# Side-chain swaps in a nanobody designed against a BolA family regulator

The target is a bacterial BolA family transcriptional regulator.

Target sequence: MGVAGEERRARIEAKLRERLAATHVEVLDESHLHAGHAGAASGGGHFRATIVSGRFAGLTRVRAQQLVYEALADEMGGAIHALAMRTLTPEAWRESEGGAERAPTAASRSTPSASS

Starting nanobody, numbered sequentially along the chain: QVQLQESGGGLVQPGSSLRLSCAASGFTFDEYIMHWVRQAPGKGPEWVSSILVDGKVKNYATSVKGRFSISRDNPSKTLYLQMNSLRPEDSAVYYCAAQGAGVFNLDGPEYEYRGQGTQVTVSS

The two are predicted to dock like this:
């Protein structure tokens, strides 16, 4: 990831933390994964974000996503050409033990077949 | 069942204005990011403008910024593009396109729904 790419990523992360009062923010610059001829020609970045904020409480997924787009409005279409996001409350984040993907434990999911 | 129907194109002189409309049906319009995309003969699709679900955030390609204005009316399920100060290089088929709100992507033909398009020709 180049210096300009890291500056862009860090700016987006800071805006999410500040404007959404987020308790956890993870921003990944995936532009290199989409840097085929079309992606390289665009000049804009492709990002994946996980955002944890109490401001999402009581909102539908679409309304929470709208808050994120409002927080990043000055970046959309310029520095951000693609954004995929997960929006979580702090409670949902704690229940997932901090991960987007969690393996179910065999004990807590007693019905999965034990397979080798 | 999903339909996006563009209208309002035509043949105009440079400097003219046109207003495009896109009538949507068959999906929950106010949960979708809407886009205008254009395609000139022999070229690939070019993103023109986007408007997010509540209409508050709008984005424009550099080539049209200051000349084009996107808007939406969620109750009537209609998307608009006001095109002012038209230039010959704006000539294209203009499509409206829909993308689910959880993914914003300007760089691909990965729109969930796309209309048939309306022709805009700017010629002196």
């Amino acid at each position: 990831m180049g210096v300009a790419g890291e500056e862009r990523r860090a700016r987006i992360e800071a805006k999410l933390r500040e404007r959404l009062a987020a308790t956890h923010v993870e921003v990944l610059d995936e532009s290199h994964l989409h840097a085929g001829h079309a992606g390289a020609a665009s000049g804009g970045g492709h990002f994946r974000a996980t955002i944890v904020s109490g401001r999402f409480a009581g909102l539908t997924r679409v309304r929470a996503q709208q808050l994120v787009y409002e927080a990043l409005a000055d970046e959309m279409g310029g520095a951000i050409h693609a954004l995929a996001m997960r929006t979580l409350t702090p409670e949902a984040w704690r229940e997932s033990e901090g991960g987007a993907e969690r393996a179910p434990t065999a004990a807590s999911r007693s019905t999965p077949s034990a397979s080798s | 069942q999903v339909q996006l129907q563009e209208s309002g194109g035509g043949l105009v002189q440079p400097g003219s204005s046109l207003r495009l409309s896109c009538a949507a049906s068959g999906f929950t319009f106010d949960e979708y990011i809407m886009h205008w995309v254009r395609q000139a003969p022999g070229k690939g699709p070019e993103w023109v403008s986007s408007i997010l679900v509540d209409g508050k955030v709008k984005n424009y390609a550099t080539s049209v910024k200051g000349r084009f204005s996107i808007s939406r009316d969620n109750p009537s399920k209609t998307l608009y593009l006001q095109m002012n100060s038209l230039r010959p290089e704006d000539s294209a088929v203009y499509y409206c396109a829909a993308q689910g709100a959880g993914v914003f992507n300007l760089d691909g033909p990965e729109y969930e729904y796309r209309g048939q398009g309306t022709q805009v020709t700017v010629s002196s």

All structures and binding effects here are computed predictions, not experimental measurements.

## Mutant 1

Does K56->E + D107->G compromise binding relative to the starting nanobody, our first parent?

Result: Yes, predicted binding is weaker. In the parent, D107 of the binder's CDR3 loop hydrogen-bonds to target S42, H46 and H81, while K56 of CDR2 grazes target E70. The mutant cannot be placed reliably, but glycine has no side chain to make those bonds, and glutamate may repel E70.

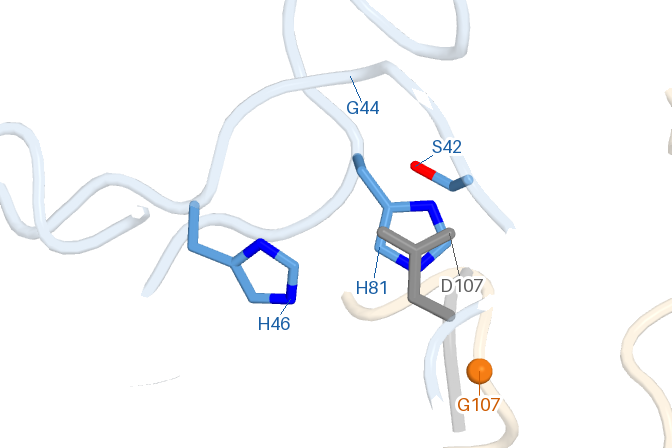
D107->G near target S42, G44, H46 and H81, with the old side chain gray, the new one orange and target residues blue. Each close-up shows one of several predicted models, with close polar atoms joined by dashes; the discussion ignores those that don't recur across predictions.

## Mutant 2

How does predicted affinity change with G102->T + F104->L?

Result: Predicted affinity falls. The backbone of binder G102 hydrogen-bonds to target Q65, and the F104 ring rests against target Y69, M76 and H81. No dependable pose emerges for the mutant. Threonine may restrict the loop, or leucine may fill the ring's space poorly.

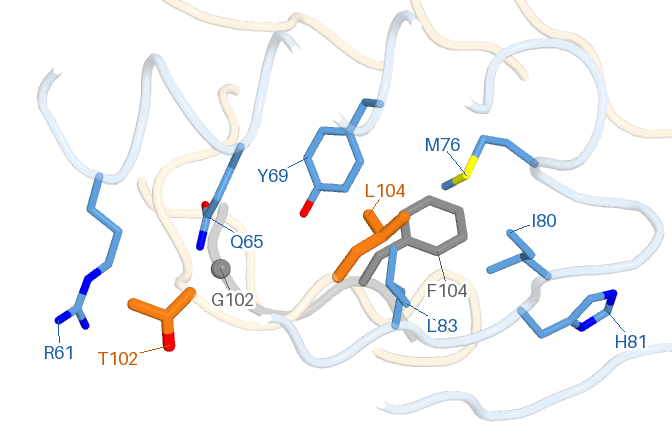
G102->T + F104->L with target R61, Q65, Y69, M76 and H81.

## Mutant 3

Is it true that L52->M + Q99->L would leave binding unaffected?

Result: No, binding is expected to drop. Binder L52 lies against target Y69, whereas Q99 has no lasting target contact. The mutant's placement is uncertain. Flexible methionine may fit the tyrosine less well, though an indirect effect of the swap at 99 is also possible.

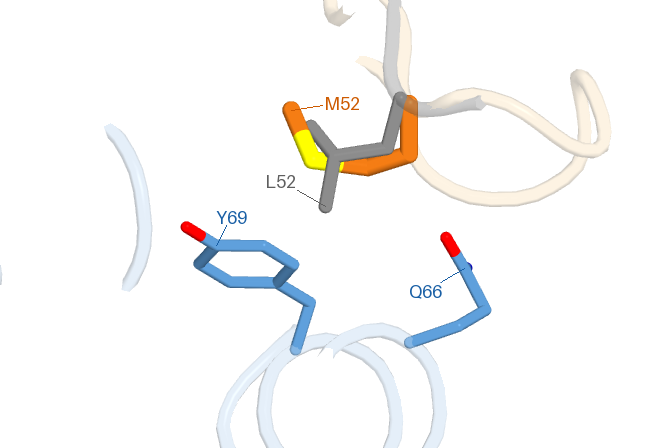
L52->M overlaid on the parent's pose, beside target Q66 and Y69.

## Mutant 4

What's the binding verdict on V53->P + L106->R?

Result: Favorable, with stronger predicted binding, so this mutant becomes the parent. Binder P53 touches target V62 and Q66 as valine does, and may stiffen CDR2. Binder R106 keeps leucine's packing and backbone pairing with target H81 and adds a hydrogen bond to it, suggesting that a long polar side chain suits this spot. Elsewhere, binder K56 gains a salt bridge to target E70, and binder A101 and V103 settle against target Q65 and A84, respectively. Either swap could be responsible.

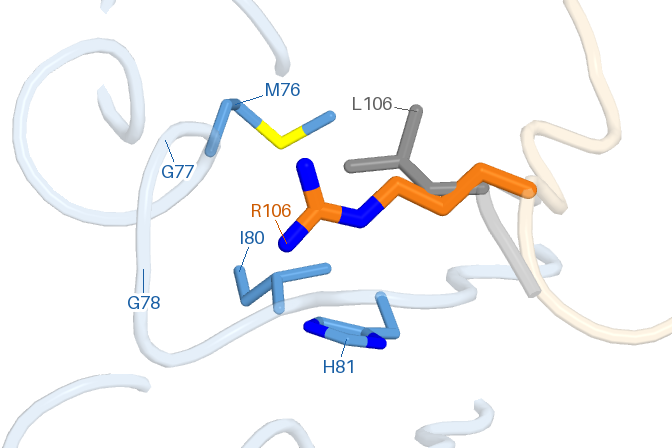
L106->R with target M76, G77, G78, I80 and H81.

## Mutant 5

Does F104->I + N105->R compromise binding relative to the new parent?

Result: Yes, the predicted loss is large. Binder F104 sits among target Y69, M76 and H81, and N105 lies against target A82. The mutant has no trustworthy pose. Branched isoleucine may be a poor substitute for a flat ring, and arginine may be too bulky beside A82.

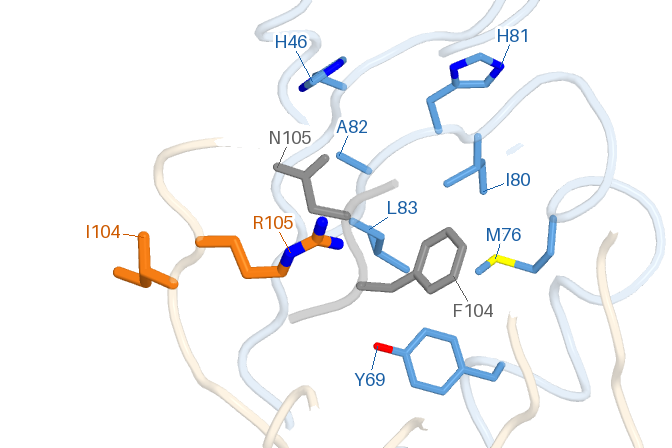
F104->I + N105->R overlaid on the parent's pose, with target Y69, M76, H81 and A82.

## Mutant 6

What happens to predicted affinity with D54->H + D107->L?

Result: It falls sharply. Binder D54 touches target Q66 and sits near the like-charged E70, while binder D107 hydrogen-bonds to target H46 and H81. The new contacts cannot be established, but leucine's side chain cannot form hydrogen bonds, which may outweigh any relief of repulsion at 54.

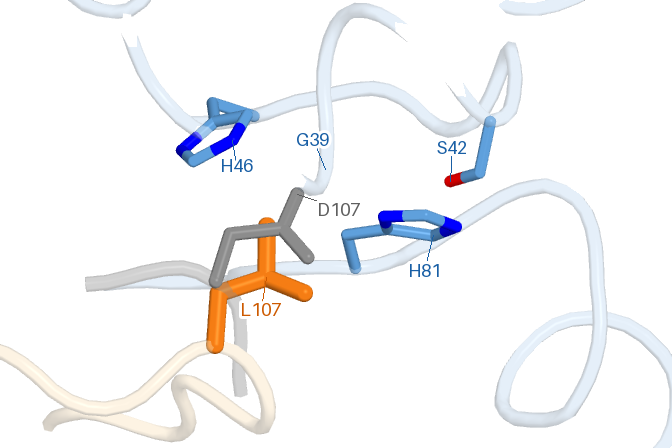
D107->L with target G39, S42, H46 and H81.

## Mutant 7

Would A101->G + R106->L leave binding unaffected?

Result: No, modelled binding drops a long way. Binder G101 keeps the backbone hydrogen bond to target Y69 but loses alanine's contact with Q65. Binder L106 touches target G77 and still pairs with the H81 backbone, but lacks arginine's extra hydrogen bond. Both losses may matter, and glycine may also loosen the loop.

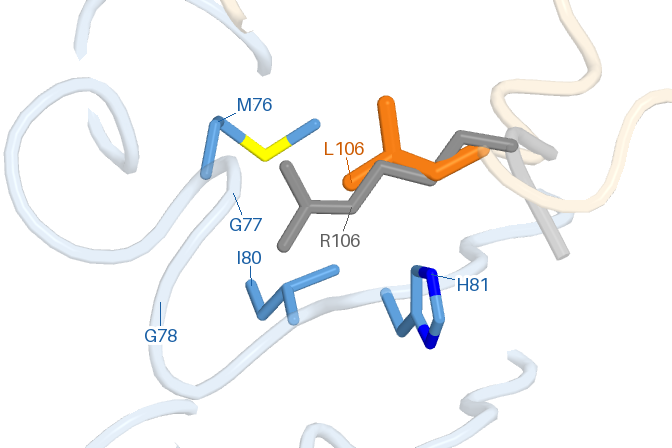
R106->L with target M76, G77, G78, I80 and H81.

## Mutant 8

What's the verdict on D54->H + A101->Y?

Result: Unfavorable, with much weaker predicted binding. Binder H54 hydrogen-bonds to target Q66 and E70, and Y101 reaches beyond target Q65 to R61, V62 and T87. However, the nanobody shifts. Binder D107 trades its bond to target H46 for one to the G39 backbone, P53 leaves target V62, and K56 loses its salt bridge to target E70. The larger side chains seem to gain local contacts at the expense of the overall fit.

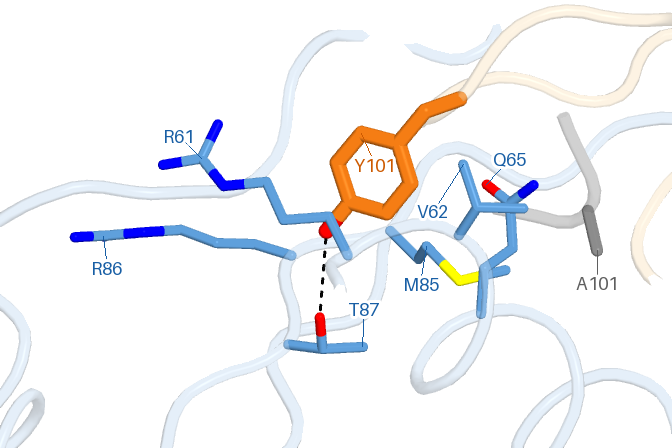
A101->Y with the parent overlaid on the new pose, near target R61, V62, Q65 and T87.

## Mutant 9

Does F104->Y + N105->T weaken the parent's binding?

Result: Yes, predicted binding is far weaker. Tyrosine adds a hydroxyl to the ring lying against target Y69, M76 and H81, and threonine puts a branched side chain beside target A82. With no reliable model of this complex, the contacts do not explain the loss or show whether either swap would be harmful alone.

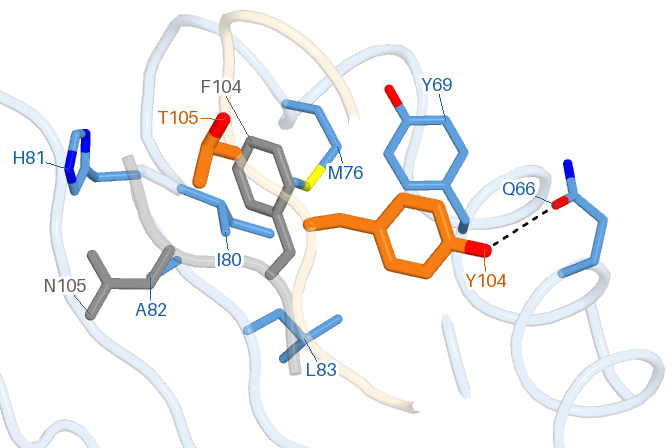
F104->Y + N105->T with target Y69, M76, H81, A82 and L83.

## Mutant 10

How does predicted affinity respond to F104->L + N105->D?

Result: It falls. Binder L104 still touches target Y69 and M76 and pairs with the L83 backbone, but loses phenylalanine's contact with H81 and its backbone bond to Y69. Binder D105 meets target A82 as asparagine does. The missing ring is a plausible cause, though the added charge may contribute.

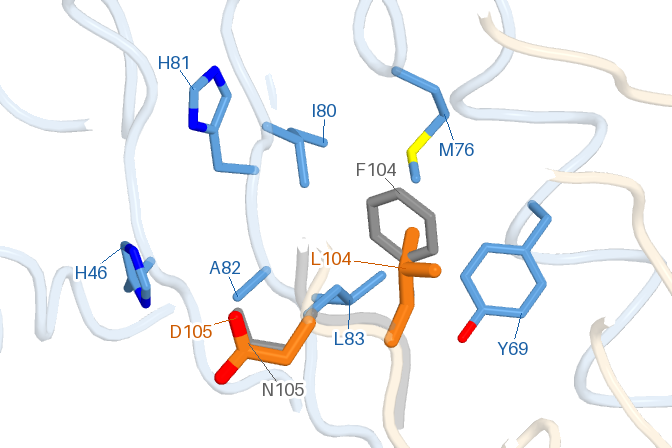
F104->L + N105->D with target Y69, M76, H81, A82 and L83.

## Mutant 11

Is it true that F104->M + R106->Q would make no difference to binding?

Result: No, a steep drop is predicted. Both parent residues lean on target H81, and the mutant finds no convincing pose. Methionine is hydrophobic but lacks a flat face, and glutamine is shorter than arginine and uncharged, so the pair may cover this patch less well.

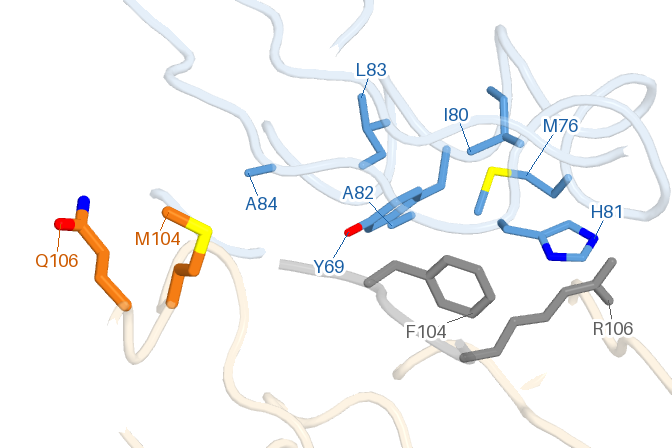
F104->M + R106->Q overlaid on the parent's pose, with target Y69, M76, I80 and H81.

## Mutant 12

What's the binding verdict on D54->N + V57->I?

Result: Indifferent, with no real predicted change, so the parent stays. Binder N54 keeps the contacts with target Q66 and replaces a like-charge encounter with E70 by a hydrogen bond. Binder I57 rests on target Y69 and A73, which valine only brushes. The contacts do not explain why these apparent gains bring no benefit.

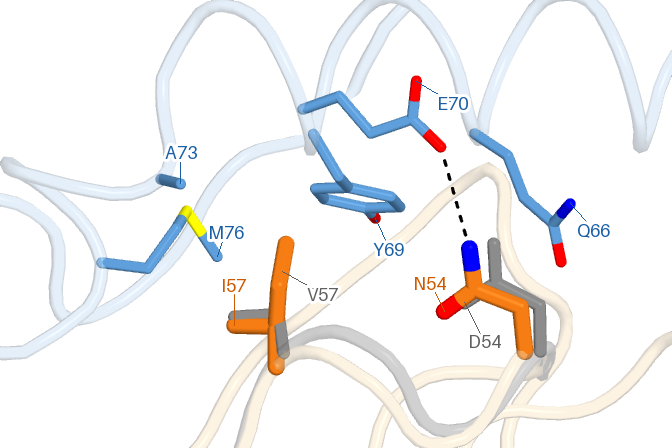
D54->N + V57->I with target Q66, Y69, E70, A73 and M76.

## Mutant 13

Does G100->D + N105->T compromise binding relative to the parent?

Result: No, it is a predicted improvement, and both swaps carry forward. Where glycine has no steady contact, binder D100 forms a salt bridge with target R61. Binder T105 only skims target H81 and A82. Binder R106 exchanges its extra bond to H81 for bonds to the target backbone at G78 and I80, while A101 loses its packing against target Q65. The new charge pair is an appealing explanation, but the rearranged loop contacts may also help.

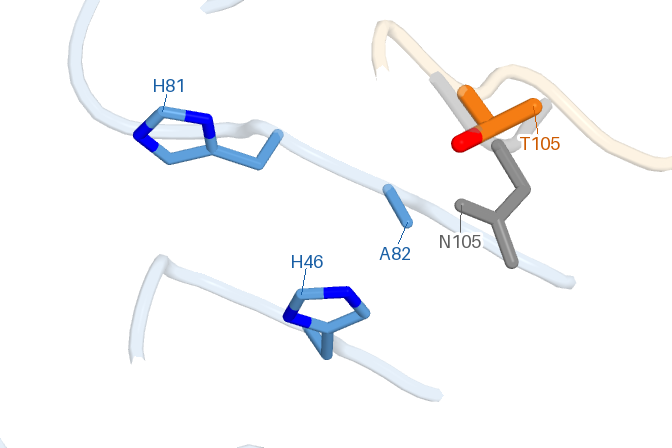
N105->T with target H46, H81 and A82.

## Mutant 14

What change in predicted affinity follows L52->Y + P53->G?

Result: It falls steeply. Binder L52 contacts target Y69, and P53 sits against target V62 and Q66. The mutant's position is unresolved. Tyrosine may crowd Y69, while glycine gives up proline's packing surface and rigidity.

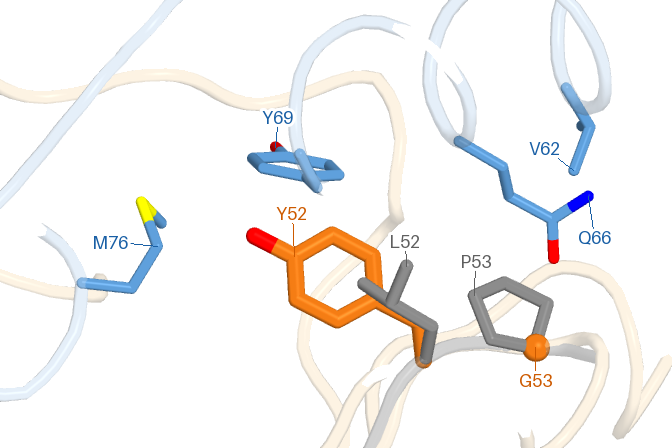
L52->Y + P53->G overlaid on the parent's pose, with target V62, Q66, Y69 and M76.

## Mutant 15

Would binding be unaffected by K58->I + F104->Y?

Result: No, binding is predicted to rise, and this mutant becomes the parent. Binder Y104 keeps the ring against target Y69 and M76, regains the H81 contact seen in earlier parents, and adds a hydrogen bond to the M76 backbone. Position 58 makes no steady target contact before or after, but could act indirectly. Mutant 9 also carries Y104 and T105 yet fares badly, so their value appears to depend on D100, I58 or both.

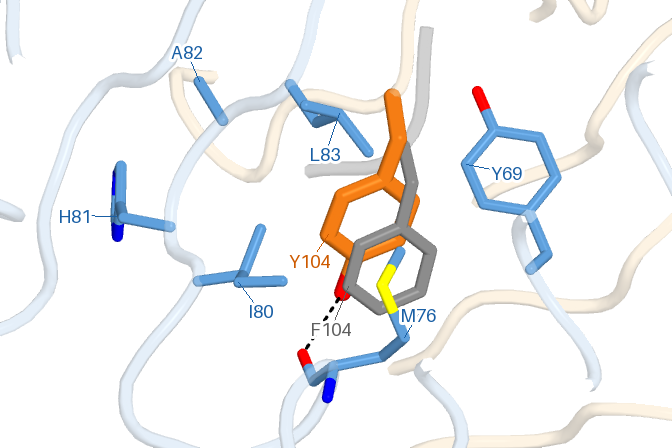
F104->Y with target Y69, M76, I80, H81, A82 and L83.

## Mutant 16

Does L52->S + K56->R compromise binding?

Result: Yes, by a wide predicted margin. Binder L52 lies on target Y69, while K56 only just reaches target E70. No credible pose is found for the mutant. Arginine preserves the charge, so the likelier culprit is small, polar serine, which cannot supply leucine's hydrophobic surface.

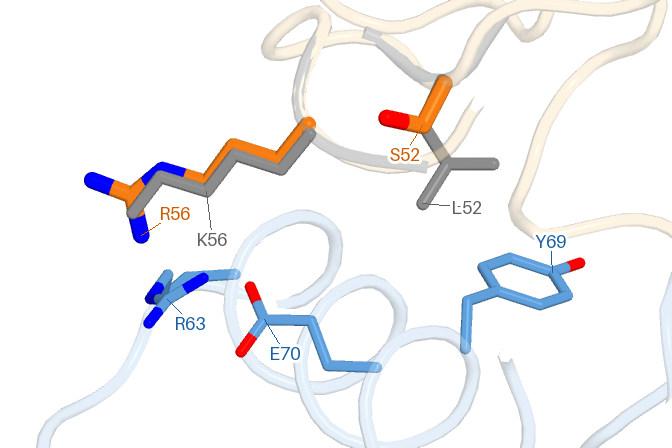
L52->S + K56->R overlaid on the parent's pose, with target R63, Y69 and E70.

## Mutant 17

How does V103->A + Y104->V affect predicted affinity?

Result: It falls greatly. Binder V103 covers target A84, and Y104 spans target Y69, M76 and H81. The mutant cannot be positioned with confidence, but shrinking both side chains probably hollows out the interface, and valine has no hydroxyl to offer the M76 backbone.

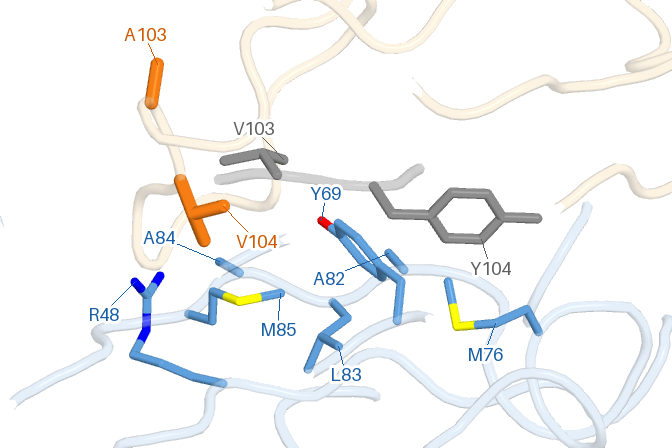
V103->A + Y104->V overlaid on the parent's pose, with target Y69, M76, L83 and A84.

## Mutant 18

What does K56->R + V103->T do to predicted affinity?

Result: It lowers it, so the parent stays. Binder R56 turns a glancing contact with target E70 into a salt bridge, but T103 only grazes target Y69, L83 and A84. Binder I58, A101 and R106 gain contacts, while V57 loses its packing against target E70 and A73, and N59 against target M76. Threonine resembles valine in shape, so its polarity may be what suits A84 poorly, although the CDR2 changes could also be costly.

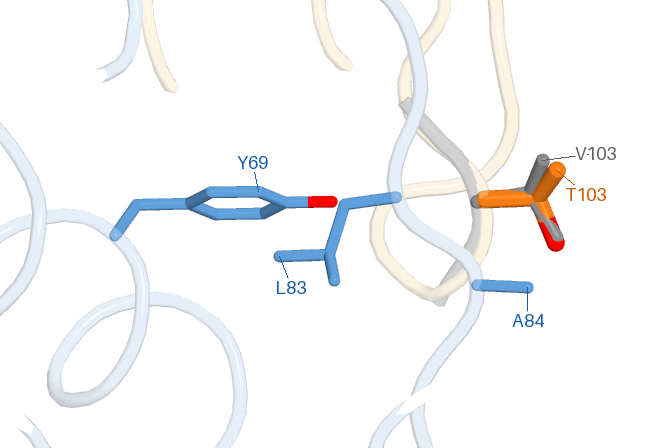
V103->T with target Y69, L83 and A84.

## What this target wants from a binder

The best design is mutant 15, carrying V53->P + K58->I + G100->D + F104->Y + N105->T + L106->R. It is predicted to bind far better than the starting nanobody, and its interface is modelled with confidence.

Final sequence: QVQLQESGGGLVQPGSSLRLSCAASGFTFDEYIMHWVRQAPGKGPEWVSSILPDGKVINYATSVKGRFSISRDNPSKTLYLQMNSLRPEDSAVYYCAAQDAGVYTRDGPEYEYRGQGTQVTVSS

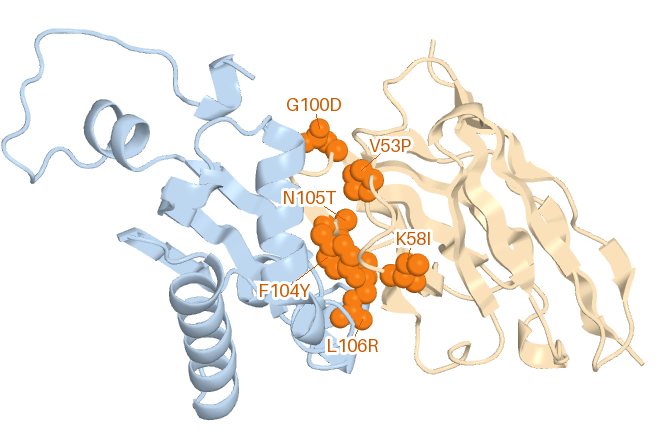
The whole final complex, with the target pale blue, the binder pale orange and side chains that differ from the start as orange spheres.

Because the swaps come in pairs, preferences at single positions are inferences. The predictions favor a CDR3 whose backbone pairs with target H81, L83 and M85, with an aromatic ring at binder 104 against target Y69, M76 and H81. Tyrosine serves there in the final sequence, though not in every setting. Around it, they favor an acid at 100 for target R61, small alanine and glycine at 101 and 102, valine at 103 for target A84, arginine at 106 for the target's G78 to H81 loop, and aspartate at 107 for target H46 and H81.

In CDR2, they favor leucine at 52 against target Y69 and proline at 53 against target V62 and Q66, while 54 and 57 tolerate conservative swaps. They argue against removing the ring at 104, stripping the polar groups from 106 or 107, replacing leucine at 52, or adding bulk that wins local contacts but shifts the whole nanobody.